User: Which surface of hydrogenase maturation factor HypA does this 66-residue minibinder cover?

Target: MHEWALAESVIKTAVEHAARGKLRSVSEVAVFLGELQSIDKEIFAFALAELVKSSFKGLSGCKFRLLAEPAAFKCKACSKEFTLKVLKKTEEEAENIHFIPEMAHTFLKCPRCKSPDFDITAGRGVSIKFIKGEA

Starting binder: GLRFQIEIEFPYKGRRIRARVYRDENGIYIARAFDKGEILLFDLDLENLDVEEIKREVIKQLDEMQ

Predicted starting complex, target first:
């Protein structure tokens, strides 16, 4: 259900962007899946294919490339920008902590000043990275 | 609709990239980059229409496709 709503939103957005970009055909849509977005990639991919087949036949033959968008954060206390890659290095020291993306603010701290107060600047949601096609 | 802003051309890994930049009704910049007969369409995260910034953002997108 969740994956199907997101897939439909992506396809509608892709069709709108392609039309505004004056593309006669679309050969590929690259989709950013936020690292913090809870989504089943197999269900999402299946939903994209079924929606094209049933409701968006103008995209027949279009390939969907699913790309991970890394999560990015900015500390409110010291302005340090950091990613989960930096925190994974730290996690080797504190393994067995169950990470739940929607609770990121509970478990994550700035790697510089240790403040738990940060903004999520990337890696949330689903978006279109690019569209390939012909004019 | 899309409002044309600028067109630039620059070398990239032995190729000539042509990029046309437009602005949509919501104020978002959109690039149409021409590479080997295909159009690559993507949003640009620009603060202004500086040519060097546009080149950097288009190149960044092309690099991420590799």
């Amino acid at each position: 259900m969740h994956e199907w709503a997101l897939a439909e939103s992506v396809i509608k957005t892709a069709v709108e962007h392609a039309a505004r970009g004056k593309l006669r055909s679309v050969s590929e849509v690259a989709v950013f899946l936020g690292e913090l977005q809870s989504i089943d990639k197999e269900i999402f991919a299946f939903a994209l294919a079924e929606l094209v087949k049933s409701s968006f036949k103008g995209l027949s033959g279009c390939k969907f490339r699913l790309l991970a968008e890394p999560a990015a954060f900015k500390c409110k206390a010291c302005s340090k920008e950091f990613t989960l890659k930096v925190l994974k290095k730290t996690e080797e020291e504190a393994e067995n902590i169950h990470f739940i993306p929607e609770m990121a603010h509970t478990f994550l701290k700035c790697p510089r000043c240790k403040s738990p107060d940060f903004d999520i600047t990337a890696g949330r949601g689903v978006s279109i990275k690019f569209i390939k096609g012909e004019a | 609709g899309l409002r044309f802003q600028i067109e630039i051309e620059f070398p990239y890994k032995g190729r000539r990239i042509r990029a046309r930049v437009y602005r949509d009704e919501n104020g978002i910049y959109i690039a149409r980059a021409f590479d080997k007969g295909e159009i690559l369409l993507f949003d640009l995260d620009l603060e202004n229409l500086d040519v060097e910034e546009i080149k950097r953002e288009v190149i960044k997108q092309l690099d991420e496709m590799q």

Model: It covers a target helix bearing His17, Arg20 and Gly21, the loop residue Leu23, and the strand from Lys129 to Gly133, which pairs backbone to backbone with the binder's fourth strand. All structures and binding changes here are computational predictions, not observations. Each trial is compared with the working design, the best so far.

User: The first trial combines p.Leu40Ile and p.Phe42Leu. Both original residues, on the fourth strand, rest against target Phe130. What happens?

Model: The predicted effect is negative, and no reliable pose emerges. Reshaping both side chains may loosen the fit around that ring, but their effects cannot be separated. The starting binder remains the working design.

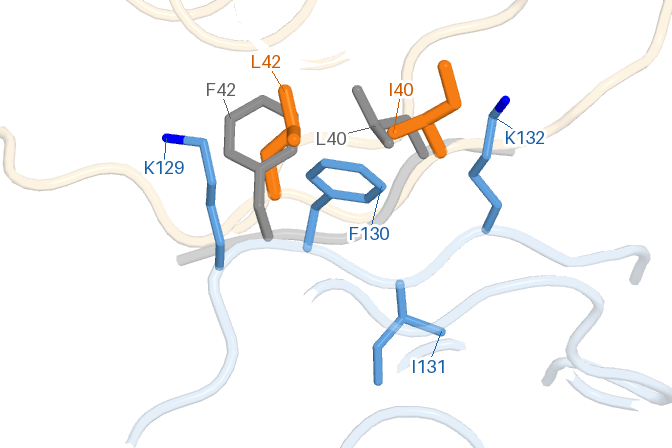
Close-up of p.Leu40Ile and p.Phe42Leu near target Phe130 and Lys132, with old side chains gray, new ones orange and target residues blue. Only one of the repeated predictions is pictured each time, with dashes for its possible hydrogen bonds; the text follows the consensus of the predictions, so the two can differ.

User: What about p.Asp24Pro with p.Arg32Glu? Asp24, on the second strand, forms a salt bridge with target Arg20, while Arg32, on the third, touches target Gly21 and hydrogen-bonds to its backbone.

Model: This pair also has a negative predicted effect, leaving the pose uncertain. Proline cannot form the salt bridge and glutamate cannot donate the hydrogen bond, so either could be responsible.

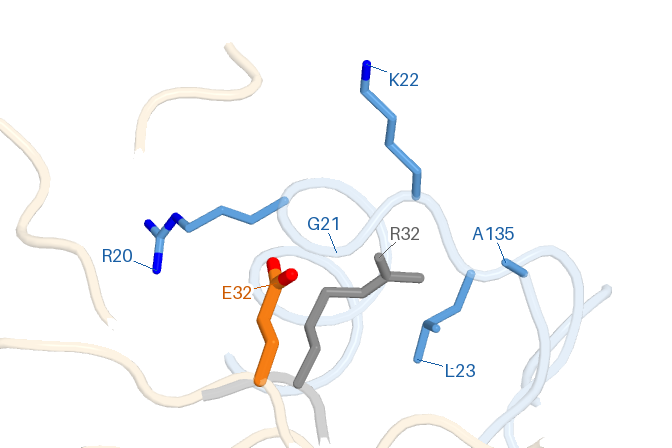
Close-up of p.Arg32Glu near target Arg20, Gly21 and Lys22.

User: Gln61, on the binder's helix, hydrogen-bonds to target Lys129. How does p.Gln61Met fare?

Model: The predicted effect is positive. Met61 lies against target Lys129 and Phe130, and covering the lysine's hydrocarbon stem and the ring probably outweighs an exposed hydrogen bond. It joins the working design.

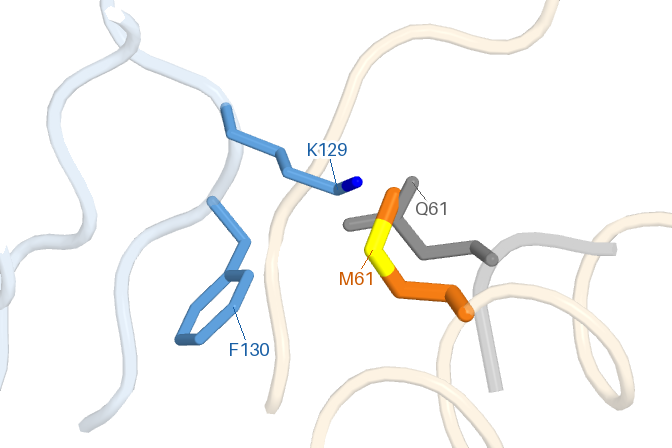
Close-up of p.Gln61Met beside target Lys129 and Phe130.

User: And p.Met61Lys, replacing that methionine against target Lys129 and Phe130?

Model: Here the predicted effect is strongly negative, with no dependable pose. Lysine is similarly flexible, but its charge is likely repelled by target Lys129. Met61 stays.

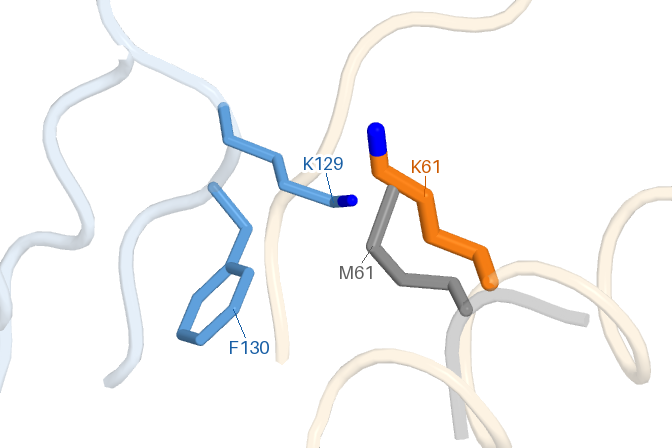
Close-up of p.Met61Lys, laid onto the earlier design's pose, with target Lys129 and Phe130.

User: Next come p.Ile39Val and p.Leu40Phe. Ile39 touches target Leu23 and Ala135 and pairs with the backbone of target Gly133; Leu40 meets target Phe130.

Model: Together they have a large negative predicted effect, and the binder cannot be placed reliably. A rigid ring at 40 may crowd the paired strands, though this trial does not isolate it. Neither is kept.

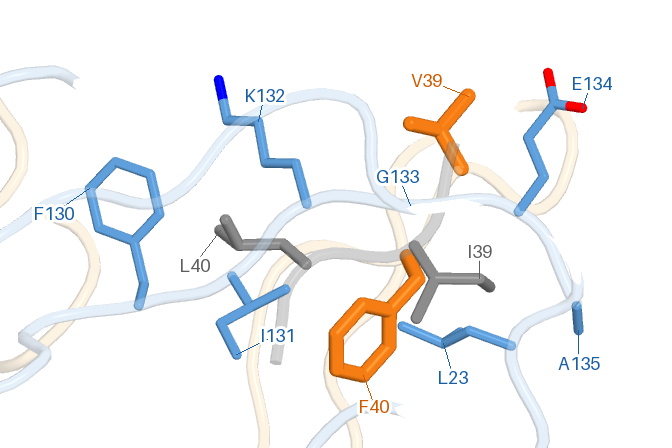
Close-up of p.Leu40Phe and p.Ile39Val near target Leu23, Phe130 and Gly133.

User: Suppose p.Ile39Val comes with p.Asp43Pro instead. Ile39 has those same contacts, and Asp43, further along the strand, has no stable contact with the target.

Model: The predicted effect is positive, and both enter the working design. Val39 keeps target Leu23 and the Gly133 backbone bond but leaves Ala135, while Pro43 grazes target Ile128 and Lys129. Binder Leu40 gains target Lys132, and binder Asp24 loses its salt bridge. Proline may stiffen the strand, but neither mutation can be credited alone. Since valine is tolerated here, Phe40 looks the likelier problem in the previous trial.

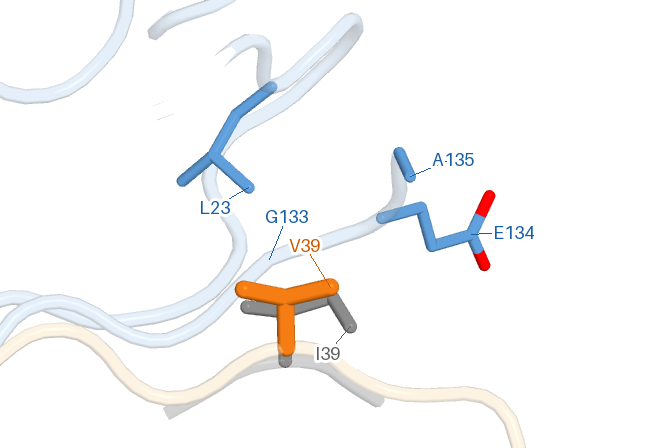
Close-up of p.Ile39Val near target Leu23, Gly133 and Ala135.

User: What of p.Glu25Asp with p.Arg32Tyr? Glu25, in a loop, forms a salt bridge with target Arg20, and Arg32 bonds to the backbone of target Gly21.

Model: The predicted effect is neutral, so the working design stands. Asp25 makes no lasting contact, and Tyr32 rests on target Gly21. Among other shifts, binder Glu38 gains a salt bridge with target Lys132, and binder Leu41 moves from target Gly21 to His17. Gains and losses may cancel.

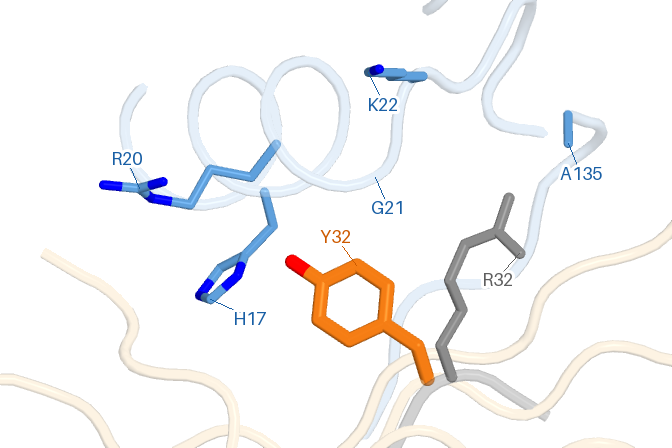
Close-up of p.Arg32Tyr near target His17, Arg20 and Gly21.

User: Val39 sits against target Leu23 and pairs with target Gly133. What does p.Val39Glu do?

Model: Its predicted effect is sharply negative, and no trustworthy pose remains. A carboxylate probably suits the nonpolar leucine poorly, and glutamate favors strands less than valine or isoleucine does.

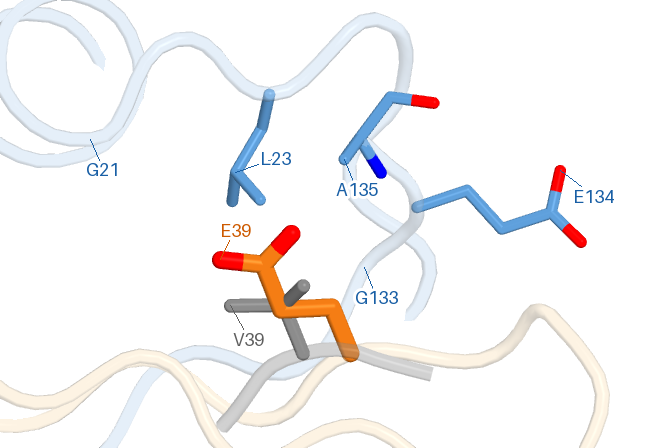
Close-up of p.Val39Glu near target Leu23 and Gly133.

User: And p.Leu41Lys? Leu41 touches target Gly21 and Leu23, and its backbone bonds to target Ile131.

Model: Again the predicted effect is strongly negative, without a settled pose. This side chain points into the area between the target's helix and strand, where shielding a charge from water would likely be costly.

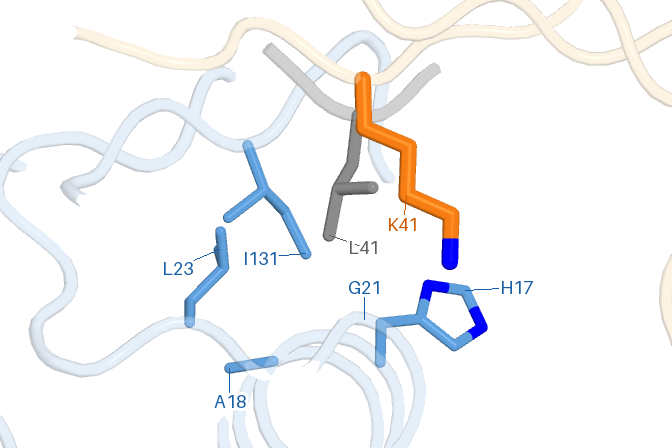
Close-up of p.Leu41Lys among target His17, Gly21, Leu23 and Ile131.

User: How about p.Phe42Leu alone, where the phenylalanine meets target Phe130?

Model: A large negative effect is predicted, and the pose becomes unreliable. Leucine is still hydrophobic, so the ring's size or flat shape seems to matter. This mutation could also account for the first trial's result.

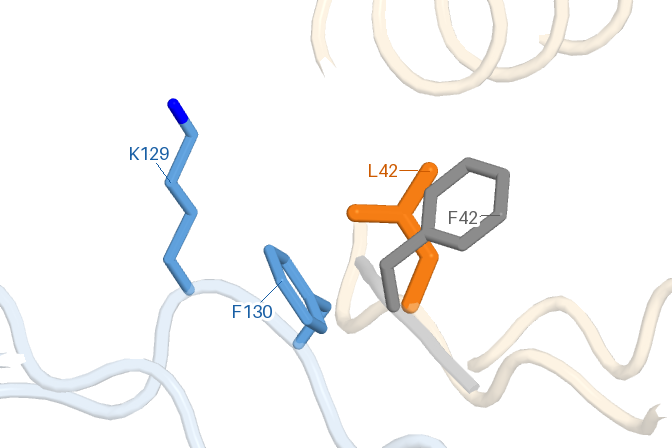
Close-up of p.Phe42Leu beside target Lys129 and Phe130.

User: Leu40 now contacts target Phe130 and Lys132. What follows from p.Leu40Met?

Model: The predicted effect is essentially nil. Met40 keeps target Lys132 but leaves Phe130, while binder Glu64 settles against target Lys129. A flexible nonpolar chain appears to be an adequate substitute, but the working design retains Leu40.

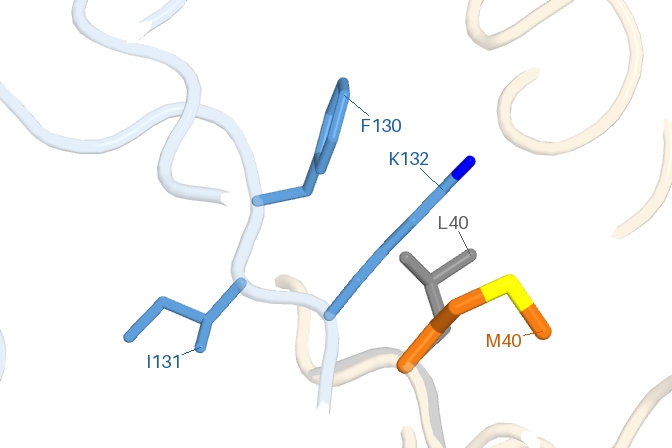
Close-up of p.Leu40Met near target Phe130 and Lys132.

User: Back on the helix, what does p.Met61Tyr do to the position facing target Lys129 and Phe130?

Model: The predicted effect is strongly negative. Yet Tyr61 touches both residues, binder Arg32 gains a hydrogen bond to the backbone of target Lys22, and binder Val39 reaches target Ala135. The contacts do not explain the drop; perhaps a bulky ring adapts less well than methionine.

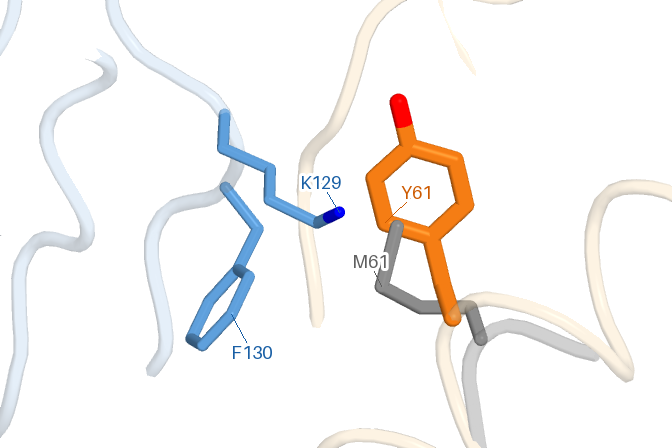
Close-up of p.Met61Tyr beside target Lys129 and Phe130.

User: Another trial joins p.Asp24Tyr and p.Pro43Thr. Asp24 only brushes target Arg20, and Pro43 grazes target Ile128 and Lys129.

Model: The predicted effect is heavily negative, with no credible pose. Such light contacts hardly account for that. Losing proline's rigidity or the negative charge near target Arg20 might contribute.

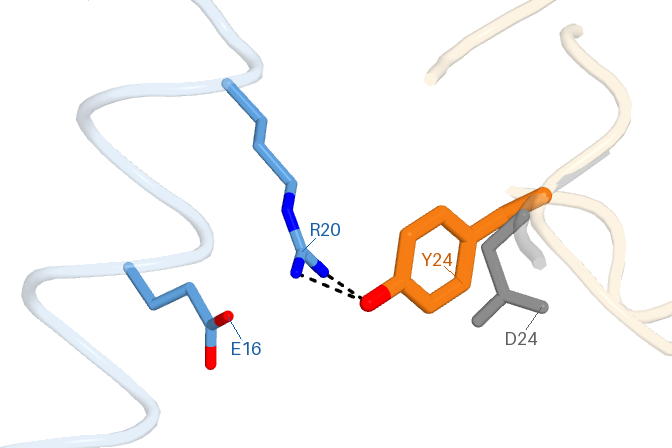
Close-up of p.Asp24Tyr near target Glu16 and Arg20.

User: Glu38, early in the fourth strand, lies against target Lys132. What about p.Glu38Arg?

Model: Reversing the charge has a strongly negative predicted effect and leaves the binder's placement unresolved. Arginine probably repels the lysine that glutamate complements.

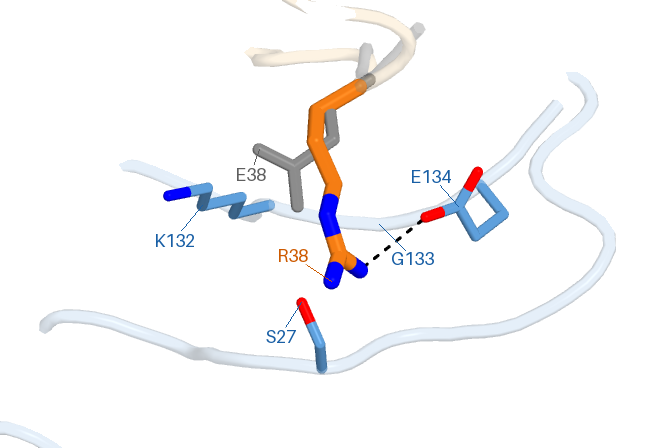
Close-up of p.Glu38Arg near target Lys132 and Glu134.

User: What does p.Leu41Ile do, given Leu41's contacts with target Gly21 and Leu23 and its backbone bond to target Ile131?

Model: The predicted effect is positive, and the working design takes Ile41. It keeps target Leu23 and the backbone bond, trading Gly21 for His17, while binder Glu38 now forms a salt bridge with target Lys132. Isoleucine stays nonpolar, unlike lysine, and its branching near the backbone favors strands, which may steady the pairing.

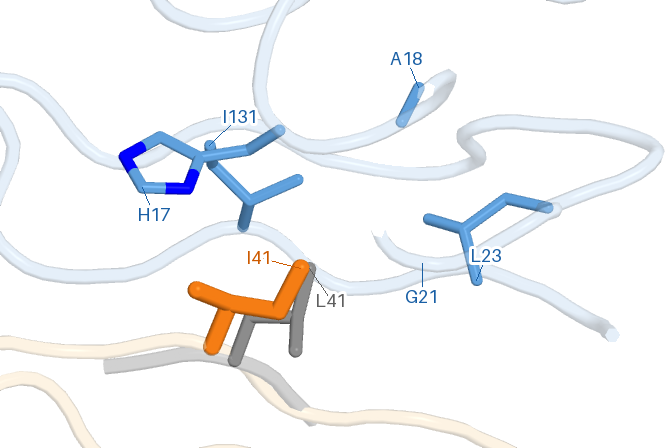
Close-up of p.Leu41Ile among target His17, Gly21, Leu23 and Ile131.

User: Consider p.Pro43Trp with p.Met61Asp. Pro43 skims target Ile128 and Lys129, and Met61 covers target Lys129 and Phe130.

Model: For this pair the predicted effect is very negative, and no pose is convincing. Aspartate could attract the lysine but offers little nonpolar surface, while tryptophan adds bulk and frees the backbone. Either might do the damage.

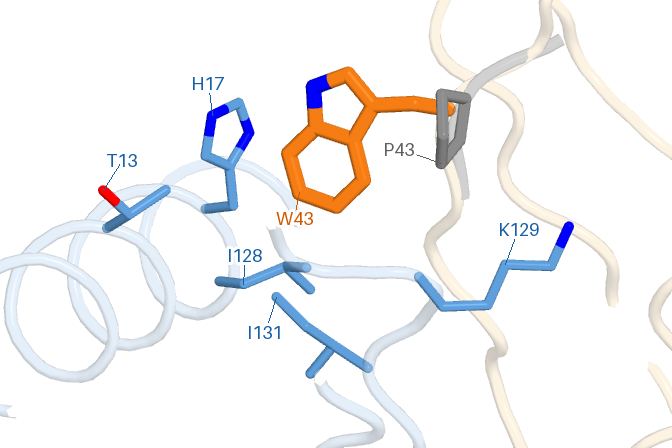
Close-up of p.Pro43Trp near target Ile128, Lys129 and Ile131.

User: What about p.Arg32Tyr by itself? At this stage Arg32 simply rests on target Gly21.

Model: It has a positive predicted effect and is carried forward. Tyr32 lies across target His17, Arg20 and Gly21 and hydrogen-bonds to His17. Binder Tyr22 gains target Arg20, although binder Met61 leaves target Phe130. Glycine's lack of a side chain likely lets the ring approach the helix closely. The earlier neutral trial had Asp25 and Leu41, so either difference could explain the contrast.

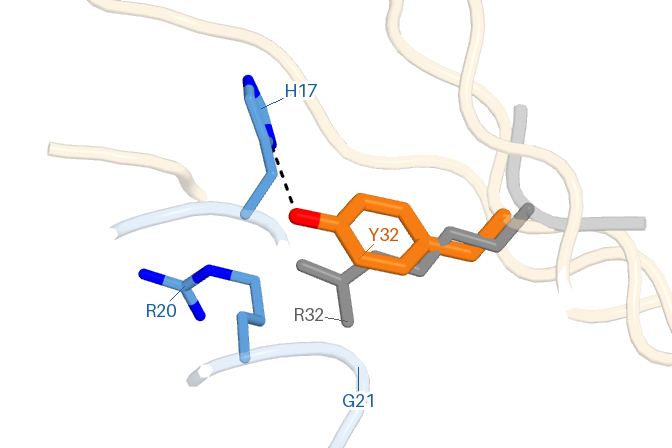
Close-up of p.Arg32Tyr against target His17, Arg20 and Gly21.

User: How do p.Leu40Glu and p.Phe42Val fare? Leu40 touches target Phe130 and Lys132, and Phe42 touches the same target ring.

Model: The predicted effect is severely negative, with the pose in doubt. Both mutations remove nonpolar cover from target Phe130, and any attraction between Glu40 and target Lys132 apparently cannot compensate. Their separate shares are unknown.

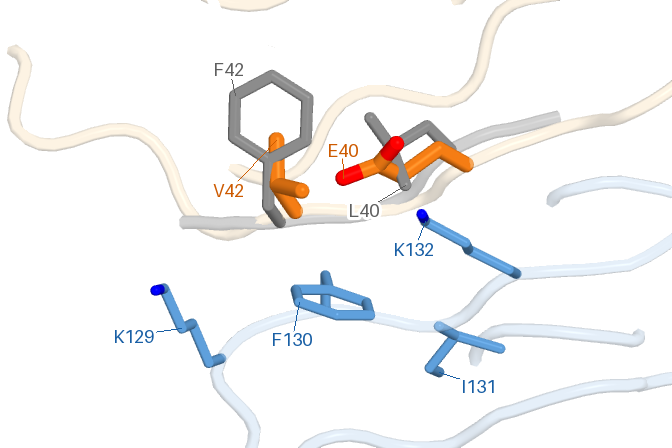
Close-up of p.Leu40Glu and p.Phe42Val near target Phe130 and Lys132.

User: And p.Leu2Ala with p.Tyr32Phe? Leu2, in a loop, contacts target Arg20; Tyr32 spans target His17, Arg20 and Gly21, hydrogen-bonding to the histidine.

Model: A large negative effect is predicted. Ala2 still touches target Arg20, but Phe32 has no stable contact. Binder Gly37 loses its backbone bond to target Ala135, while binder Asp24 regains its salt bridge and binder Tyr29 meets target His17, suggesting a shifted pose. The missing hydroxyl is a plausible cause, though Ala2 may contribute.

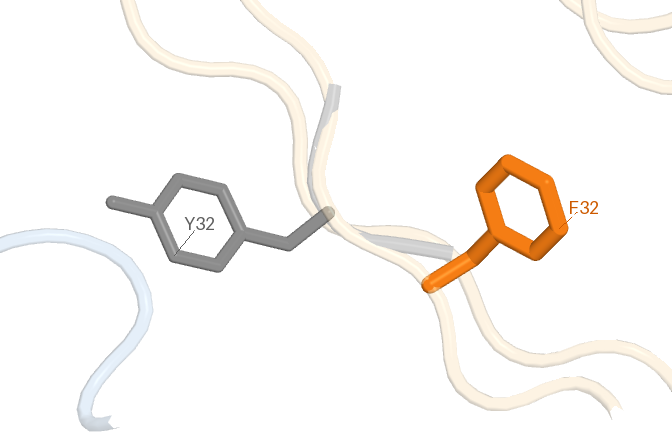
Close-up of p.Tyr32Phe, with the old binder laid onto the new pose and no target residues drawn.

User: Which design is best overall, and what does this target want?

Model: It is the working design carrying p.Arg32Tyr, p.Ile39Val, p.Leu41Ile, p.Asp43Pro and p.Gln61Met. Its predicted binding is far better than the starting binder's, and its interface is modelled with confidence.

Final binder: GLRFQIEIEFPYKGRRIRARVYRDENGIYIAYAFDKGEVLIFPLDLENLDVEEIKREVIKMLDEMQ

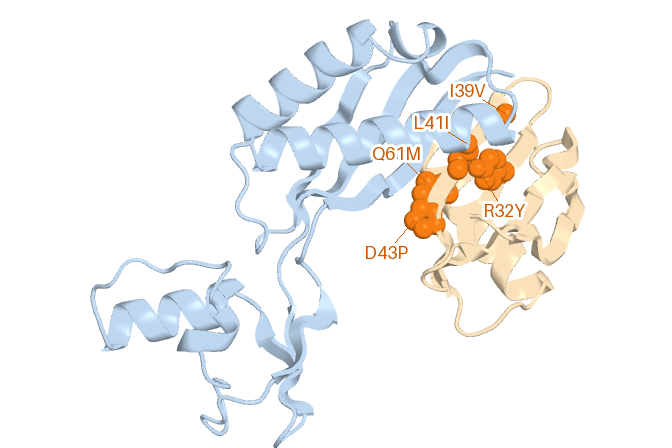
The whole final complex, with the target pale blue, the binder pale orange and side chains that differ from the start as orange spheres.

The predictions favor a binder strand whose positions 37, 39 and 41 bond to the backbone of target Ala135, Gly133 and Ile131. On one face, they favor branched nonpolar side chains: valine at 39 against target Leu23 and isoleucine at 41 against target His17. On the other, they favor phenylalanine at 42 against target Phe130, with leucine or methionine at 40. Proline at 43 is part of the best design, though never tested alone.

Around that strand, the predictions favor tyrosine at 32, lying on the target's helix and hydrogen-bonding to His17, and flexible, nonpolar methionine at 61 against target Lys129. Binder Glu64 forms a salt bridge with that lysine, Met65 covers target Phe130 and Lys132, and Leu2 and Tyr22 meet target Arg20.

They disfavor glutamate at 39, lysine at 41, positive charges at 38 or 61 beside the target's lysines, leucine in place of the ring at 42, and a bulky tyrosine at 61.